Student: The surface to cover on this target, a Nudix hydrolase from Rhodobacterales, is a patch built from a helix, neighbouring strands and the loops between them. The binder is a nanobody. These are the starting sequences.
Target: MAALCHRGQGDAKEYLLVTSRDTGRWIIPKGWPIRGLSSNETALQEAWEEAGVTKGRASERPIGMYTYQKRRDTGLCIPVETLVYSVSVAEVADEFPEVEERTRKWVNAADAAEMVQEPELKAILRDQ
Starting nanobody: QVQLVESGGGLVQAGGSLRLSCAASRRSSSIRAMAWFRQAPGKEREFVAKIELSDGITTYGDSVKGRFTISRDKGKNTVYLQMDSLKPEDTAVYYCAAAPIVWEGVREALYTYWGQGTQVTVSS

In silico complex, binder last:
């Protein structure tokens, strides 16, 4: 599950990107299903762990899906399909679980679409 | 690692009052919400009350609304549950819980940290 975190309105609307831990490329917060959490709750939990989102609202239904390549220890990549949930962000913190491993950045939708690599994720951002 | 310690449980006569406390240890992660849950023998764990630590917004379960009050020490990770007009149905183990996220829901799965519980017994 992935979290498309946003804040602001209209021309000031921004989206939260983080760097991946393996290659440093720009992504949105994402992770595997968490036992006991629904998919949208998992997206909000990942937004906390990876980007410091402490208060927000995740959409009940996904707004889209994208596939990314996960590198294995052997050097092989496998495709992983990820559902995307919209997260309206009310609060972020400077201290969070992965703060030492990731950089985060708020950017407008057009810049976010250029910065991420996955075609389906670019399309989701361009529809924003 | 956050540790939560409850206190203040005991035996009380119906119509009486008790005040529970929960103290959170210092930790590296911030706590943003604290809550009370309770479990009577043979029943599921039930949400009692929640407080958001930054702004003091409270939420109550229907069975306790108007009788119980959750509060906090401002600037500390300590919360209280004032229980008034107690009924035998309030007999349960009361658990303190905490989360680093302000959840809109009240399901127990949303809470990351849990205390060991304190017994409250209300006699008729």
What does the patch look like, and how does the nanobody sit on it?

Tutor: Nothing here has been tested at the bench: the structures and the effects on binding are all computed predictions. Numbering simply counts along each chain, not by an antibody scheme.

The target's helix offers E41, L44, Q45 and W48, a greasy strip with an acid at one end. Its strands add T54, K55, R57 and E91, and a loop around G36 and L37 lies close by. On the nanobody, CDR3 does most of the work. P100, I101 and W103 cover the helix, V102 pairs backbone to backbone with the target's T54, E104 forms a salt bridge with R57, and R107 forms one with E41. L110 also touches E41, and A109 rests on G36. In CDR2, E52 and D55 both form salt bridges with K55, while R32 in CDR1 lies against T54.

Student: Start at the end of CDR3 that faces E41. What does R107Y + L110Y do?

Tutor: Predicted binding is reduced. R107 had a salt bridge with the target's E41 and L110 lay against the same residue; neither tyrosine is placed reliably in the model. Tyrosine carries no charge, so losing the salt bridge may be part of the cost, but the two substitutions can't be separated. The starting design remains the working design.

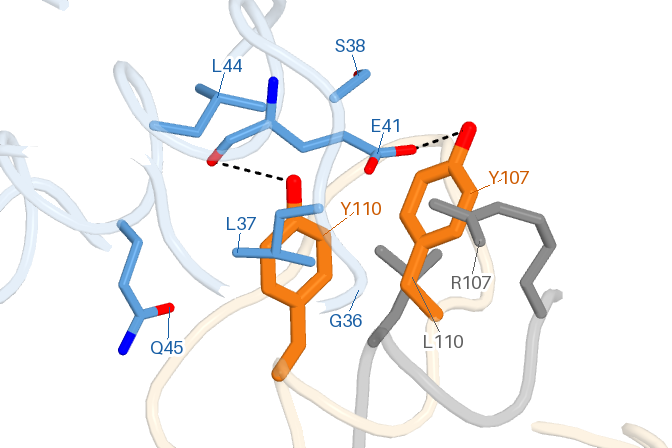
Close-up of R107Y and L110Y, with the old side chains in gray, the new ones in orange and the target's G36, L37, S38, E41, L44 and Q45 in blue. Each close-up shows one of several predicted models, with close polar atoms joined by dashes; only those that persist from model to model count as bonds in the text.

Student: At the other end of CDR3, P100 rests on the target's W48. What about P100V?

Tutor: Computed binding goes down. The proline's contact with W48 isn't replaced by one that can be trusted, as the valine's position is uncertain. Valine is nonpolar too, so greasiness alone doesn't seem to satisfy this spot. The proline stays.

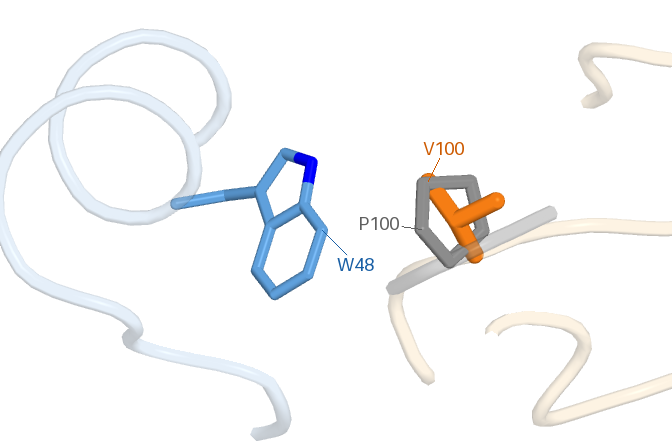
Close-up of P100V beside the target's W48.

Student: Back to position 110, this time alone: L110M?

Tutor: With this design, predicted binding is reduced. Leucine touched E41, whereas the model can't settle where methionine goes. Both side chains are nonpolar, so neither can answer E41's charge, and the contacts don't show why methionine should be the poorer of the two. L110 is kept.

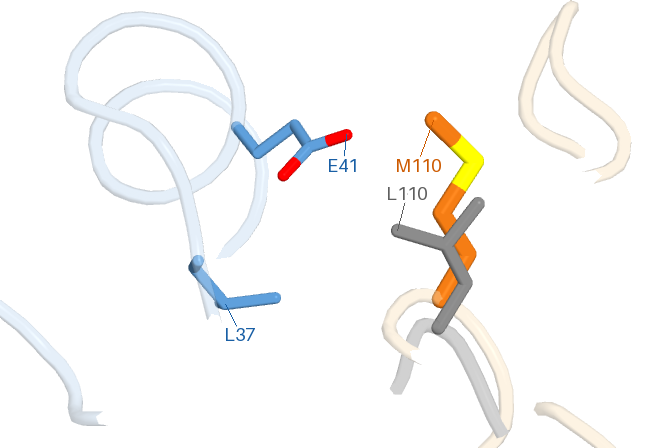
Close-up of L110M near the target's L37 and E41.

Student: And L110H at the same position?

Tutor: Predicted binding is improved, and L110H is carried forward into the working design. The histidine still lies against E41 and now also forms a hydrogen bond to it. A likely reason is polarity: histidine can bond with an acid, which leucine and methionine can't.

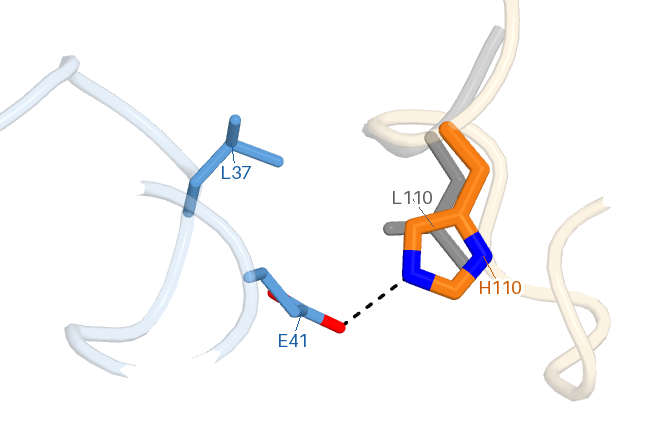
Close-up of L110H near the target's L37 and E41.

Student: Moving to CDR2, E52 pairs with the target's K55. What does E52K do?

Tutor: Computed binding goes down by a large margin. The salt bridge with K55 is gone, and the new lysine has no dependable position. The inference is simple: this puts a positive charge where the target already has one, so attraction probably becomes repulsion. E52 stays.

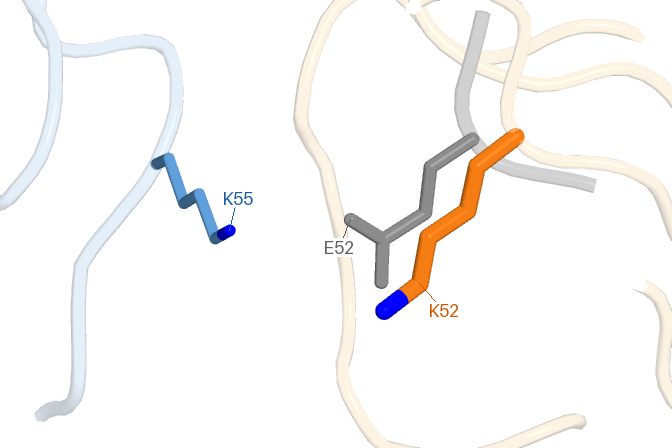
Close-up of E52K beside the target's K55.

Student: E104 is another acid, facing the target's R57. What about E104D?

Tutor: Here predicted binding is unchanged, near enough. Aspartate keeps the salt bridge with R57 but loses the glutamate's extra packing against it. Keeping the negative charge is probably what matters most, with the shorter chain costing little. With no gain to show, the substitution is not carried forward.

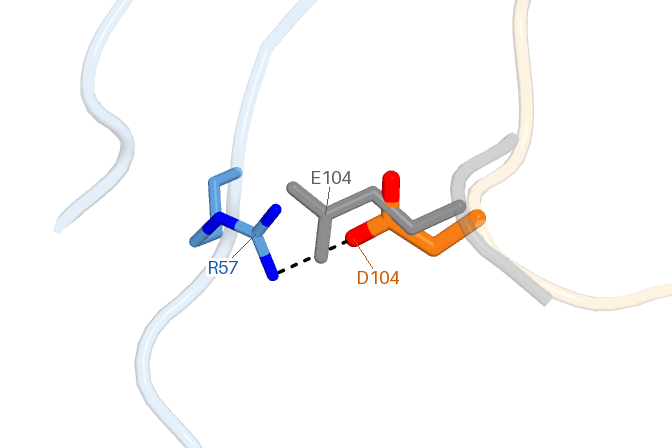
Close-up of E104D beside the target's R57.

Student: I101 sits in the middle of the greasy strip, touching L44, Q45 and W48. Is there room for I101Y?

Tutor: Computed binding goes down sharply. None of the isoleucine's three contacts is replaced by one the model is sure of. Tyrosine is much bulkier and carries a polar hydroxyl, so it may simply not fit where isoleucine did. The working design keeps I101.

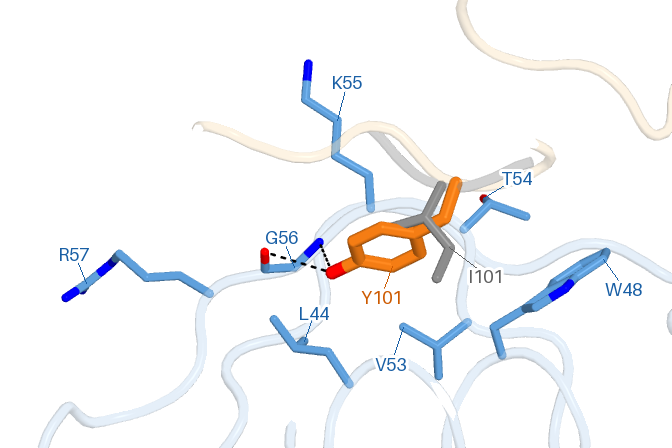
Close-up of I101Y, with the target's L44, W48, V53, T54, K55, G56 and R57.

Student: Then something smaller at the same place, I101T?

Tutor: Again there is a large drop in predicted binding. Threonine is branched like isoleucine but shorter and more polar, and its placement is unreliable. It probably gives L44 and W48 too little nonpolar surface. I101 remains.

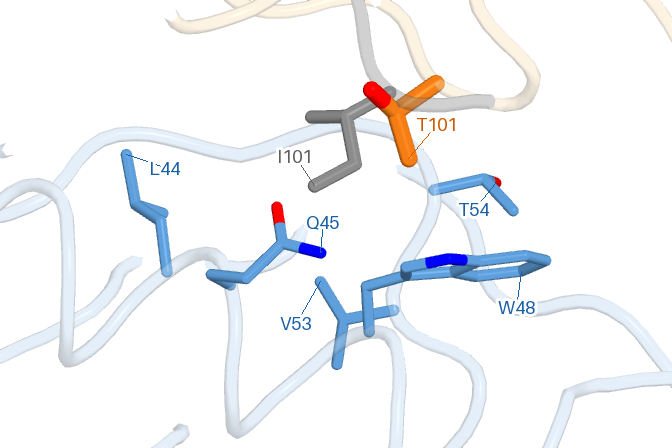
Close-up of I101T, with the target's L44, Q45, W48, V53 and T54.

Student: Next door, P100 comes up again, now as P100H.

Tutor: Predicted binding is improved, so P100H joins L110H in the working design. The histidine lies against W48, just as the proline did, so the list of contacts looks the same. Histidine's ring is aromatic, and that may make it a better partner for tryptophan than either proline or valine.

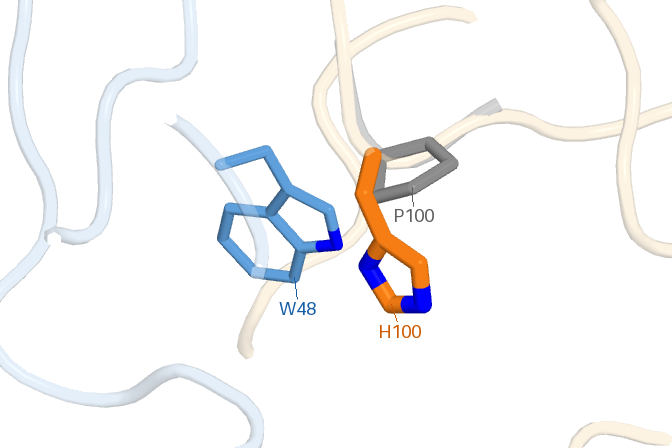
Close-up of P100H beside the target's W48.

Student: What about the centre of the loop, with V102Q + W103Y?

Tutor: Computed binding goes down a long way. V102 had its backbone pairing with T54 and its side chain against K55, while W103 covered E41 and L44. Neither replacement is held with confidence. Tyrosine has a smaller ring system than tryptophan and glutamine is more polar than valine, so either could plausibly hurt; the pair doesn't say which does. Both original residues stay.

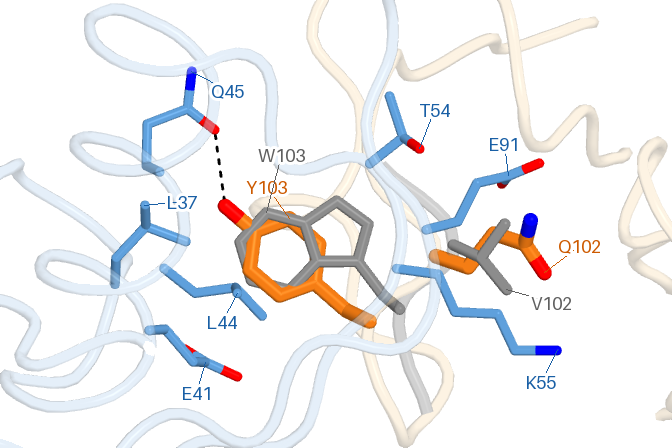
Close-up of V102Q and W103Y, with the target's L37, E41, L44, Q45, T54, K55 and E91.

Student: I101V + R107T makes two side chains smaller at once. How does it do?

Tutor: This design also sees predicted binding greatly reduced. I101 was touching L44, Q45 and W48; R107 had its salt bridge with E41 and a side-chain hydrogen bond to the backbone of G36. No reliable contact replaces any of these. Threonine has no charge to offer E41, and valine is slightly smaller than isoleucine, but the blame can't be divided. Neither is kept.

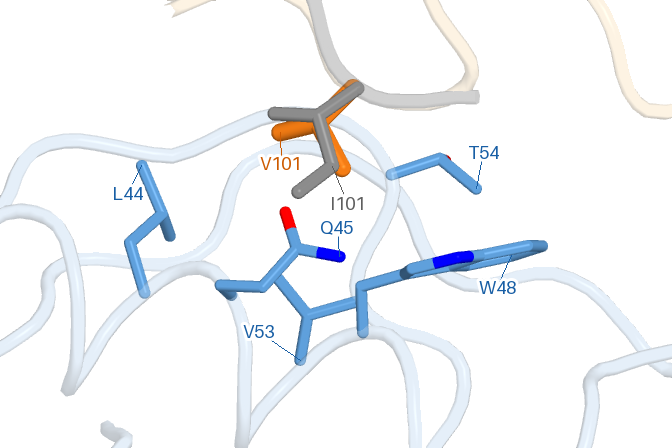
Close-up of I101V, with the target's L44, Q45, W48, V53 and T54.

Student: R32I + E52D touches CDR1 and CDR2 together. What happens?

Tutor: Predicted binding is unchanged, or close to it. I32 still lies against T54, and D52 still forms the salt bridge with K55. Since aspartate carries the same charge as glutamate, it is no surprise that this bridge survives. The working design goes on with R32 and E52.

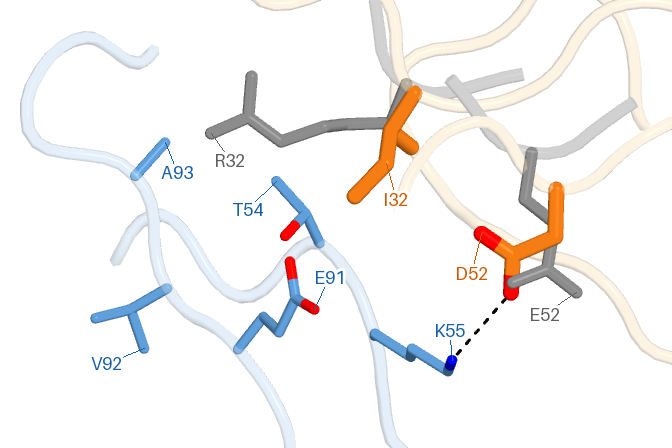
Close-up of R32I and E52D, with the target's T54, K55, E91, V92 and A93.

Student: I101Y returns, now paired with A109Q. Does the company change anything?

Tutor: Computed binding goes down, though not as severely as for the earlier I101Y design. This time the tyrosine is clearly placed: it touches L44, V53, T54 and K55, and its side chain bonds to the backbone of G56. It no longer touches Q45 or W48, which may be the price. Q109 packs against G36, where A109 made only slight contact with G36 and L37. The working design had also changed since that earlier test, so A109Q can't be credited with the milder loss. Both are dropped.

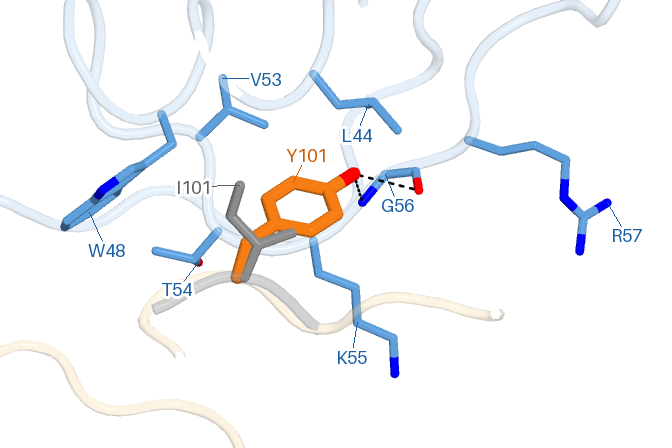
Close-up of I101Y, with the target's L44, W48, V53, T54, K55, G56 and R57.

Student: S28A + A33E lies in CDR1, where neither residue has a steady contact with the target. Does it matter?

Tutor: Predicted binding is improved, and both substitutions are carried forward. The contacts don't explain it: A28 and E33 don't steadily touch the target either. Elsewhere, R107 now packs against E41 as well as pairing with it, while the binder's S54 loses a hydrogen bond to the target's E91. Which substitution helps, and how, stays open.

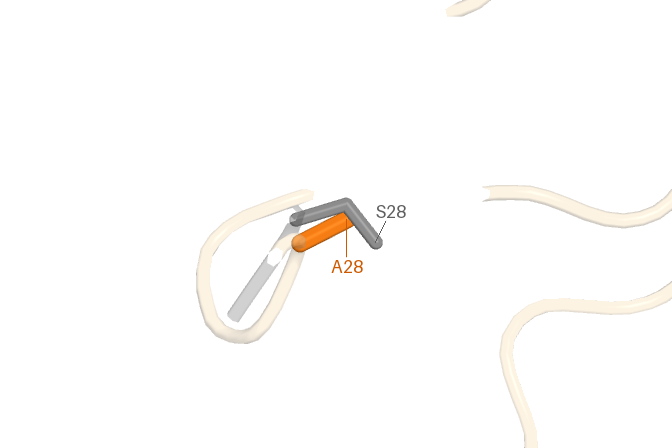
Close-up of S28A, with no target residue near enough to be drawn.

Student: D55Q + H110F changes one residue at each side of the interface. What is the result?

Tutor: Computed binding goes down heavily. Uncharged Q55 has only slight contact with K55 in place of a salt bridge, and E52's bridge to K55 disappears too. F110 packs against L37 and E41 but loses the histidine's hydrogen bond to E41, and R107 no longer packs there. Losing polar and charged partners is the likely theme, though the two shares can't be told apart. D55 and H110 stay.

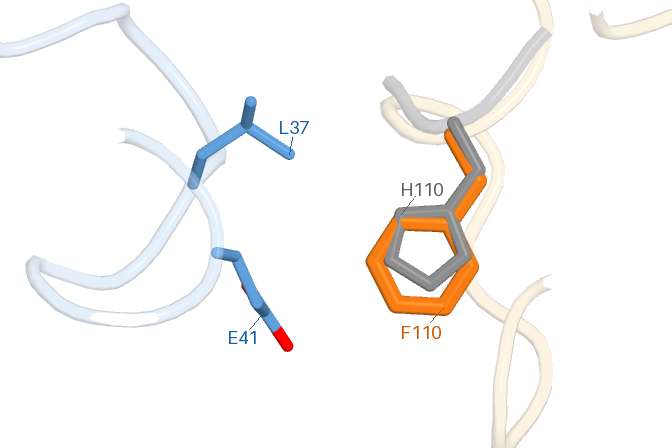
Close-up of H110F near the target's L37 and E41.

Student: Now S54G + V102P. S54 has only a light contact with the target's E91, while V102 pairs with T54 through its backbone.

Tutor: Predicted binding is much reduced. Neither new residue has a trustworthy position, and V102's backbone pairing and its packing on K55 are both lost. Proline has no backbone N-H and is stiff, so it may well disturb that pairing, but S54G was changed at the same time. The working design is left as it was.

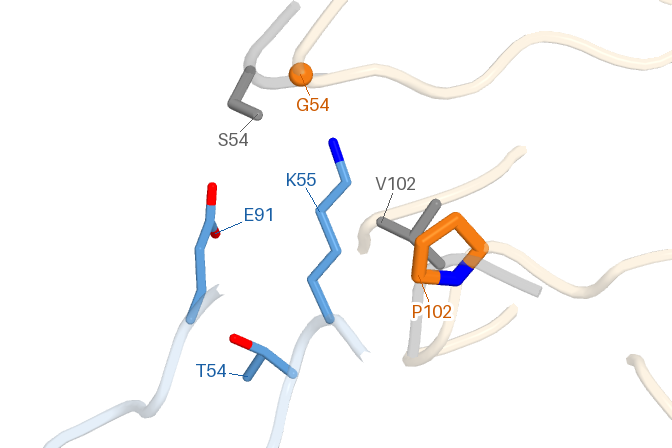
Close-up of S54G and V102P, with the target's T54, K55 and E91.

Student: S54R + R107K puts an arginine into CDR2 and swaps one basic residue for another in CDR3. What does it do?

Tutor: Predicted binding is improved, and both are carried forward. R54 forms a salt bridge with E91, where the serine made only light contact. K107 keeps the packing and the salt bridge that R107 had with E41. The new opposite-charge pair at E91 is a plausible source of the gain, but nothing tests it apart from R107K.

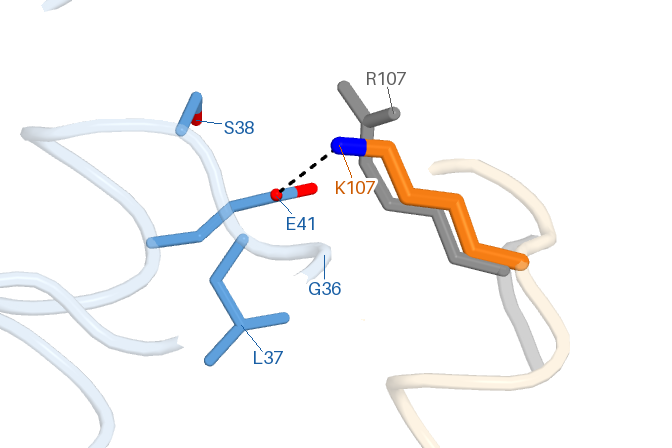
Close-up of R107K, with the target's G36, L37, S38 and E41.

Student: So where does the working design end up?

Tutor: It is the best design of the series, carrying S28A, A33E, S54R, P100H, R107K and L110H. Its predicted binding is far better than the starting design's, and its interface is modelled with confidence.
Final nanobody: QVQLVESGGGLVQAGGSLRLSCAASRRASSIREMAWFRQAPGKEREFVAKIELRDGITTYGDSVKGRFTISRDKGKNTVYLQMDSLKPEDTAVYYCAAAHIVWEGVKEAHYTYWGQGTQVTVSS

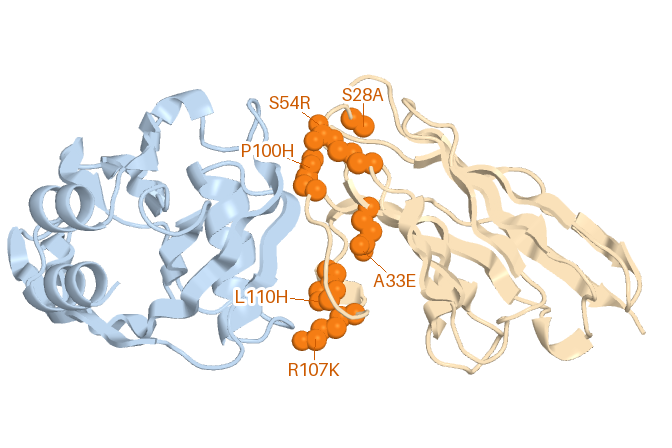
The whole final complex, with the target in pale blue, the binder in pale orange and the side chains that differ from the start as orange spheres.

Student: What does this target want from a binder, then?

Tutor: The predictions favor a nonpolar centre ringed by matched charges.

At 101, keep isoleucine over L44, Q45 and W48: tyrosine and threonine each cost a lot alone, and valine did badly in a pair. At 100, facing W48, histidine is favored over proline, and valine is worse. V102 and W103 are best left alone, though each was changed only alongside another residue.

Around that centre, K55 wants acids. E52 should stay negative: lysine is strongly disfavored, while aspartate, tested with R32I, makes no difference. D55 also looks worth keeping, on paired evidence. R57 accepts either acid at 104.

E41 wants polar or basic partners. Histidine at 110 beats leucine and methionine; tyrosine and phenylalanine there also did worse, but in pairs. At 107 a basic residue seems right, since lysine keeps the salt bridge, while tyrosine and threonine appear only in losing pairs. E91 seems to welcome an arginine at 54, again on paired evidence.

Avoid like charges facing each other, uncharged stand-ins for salt-bridge partners, and bulk or polarity at 101. The gain from S28A + A33E is a reminder that contacts don't explain everything.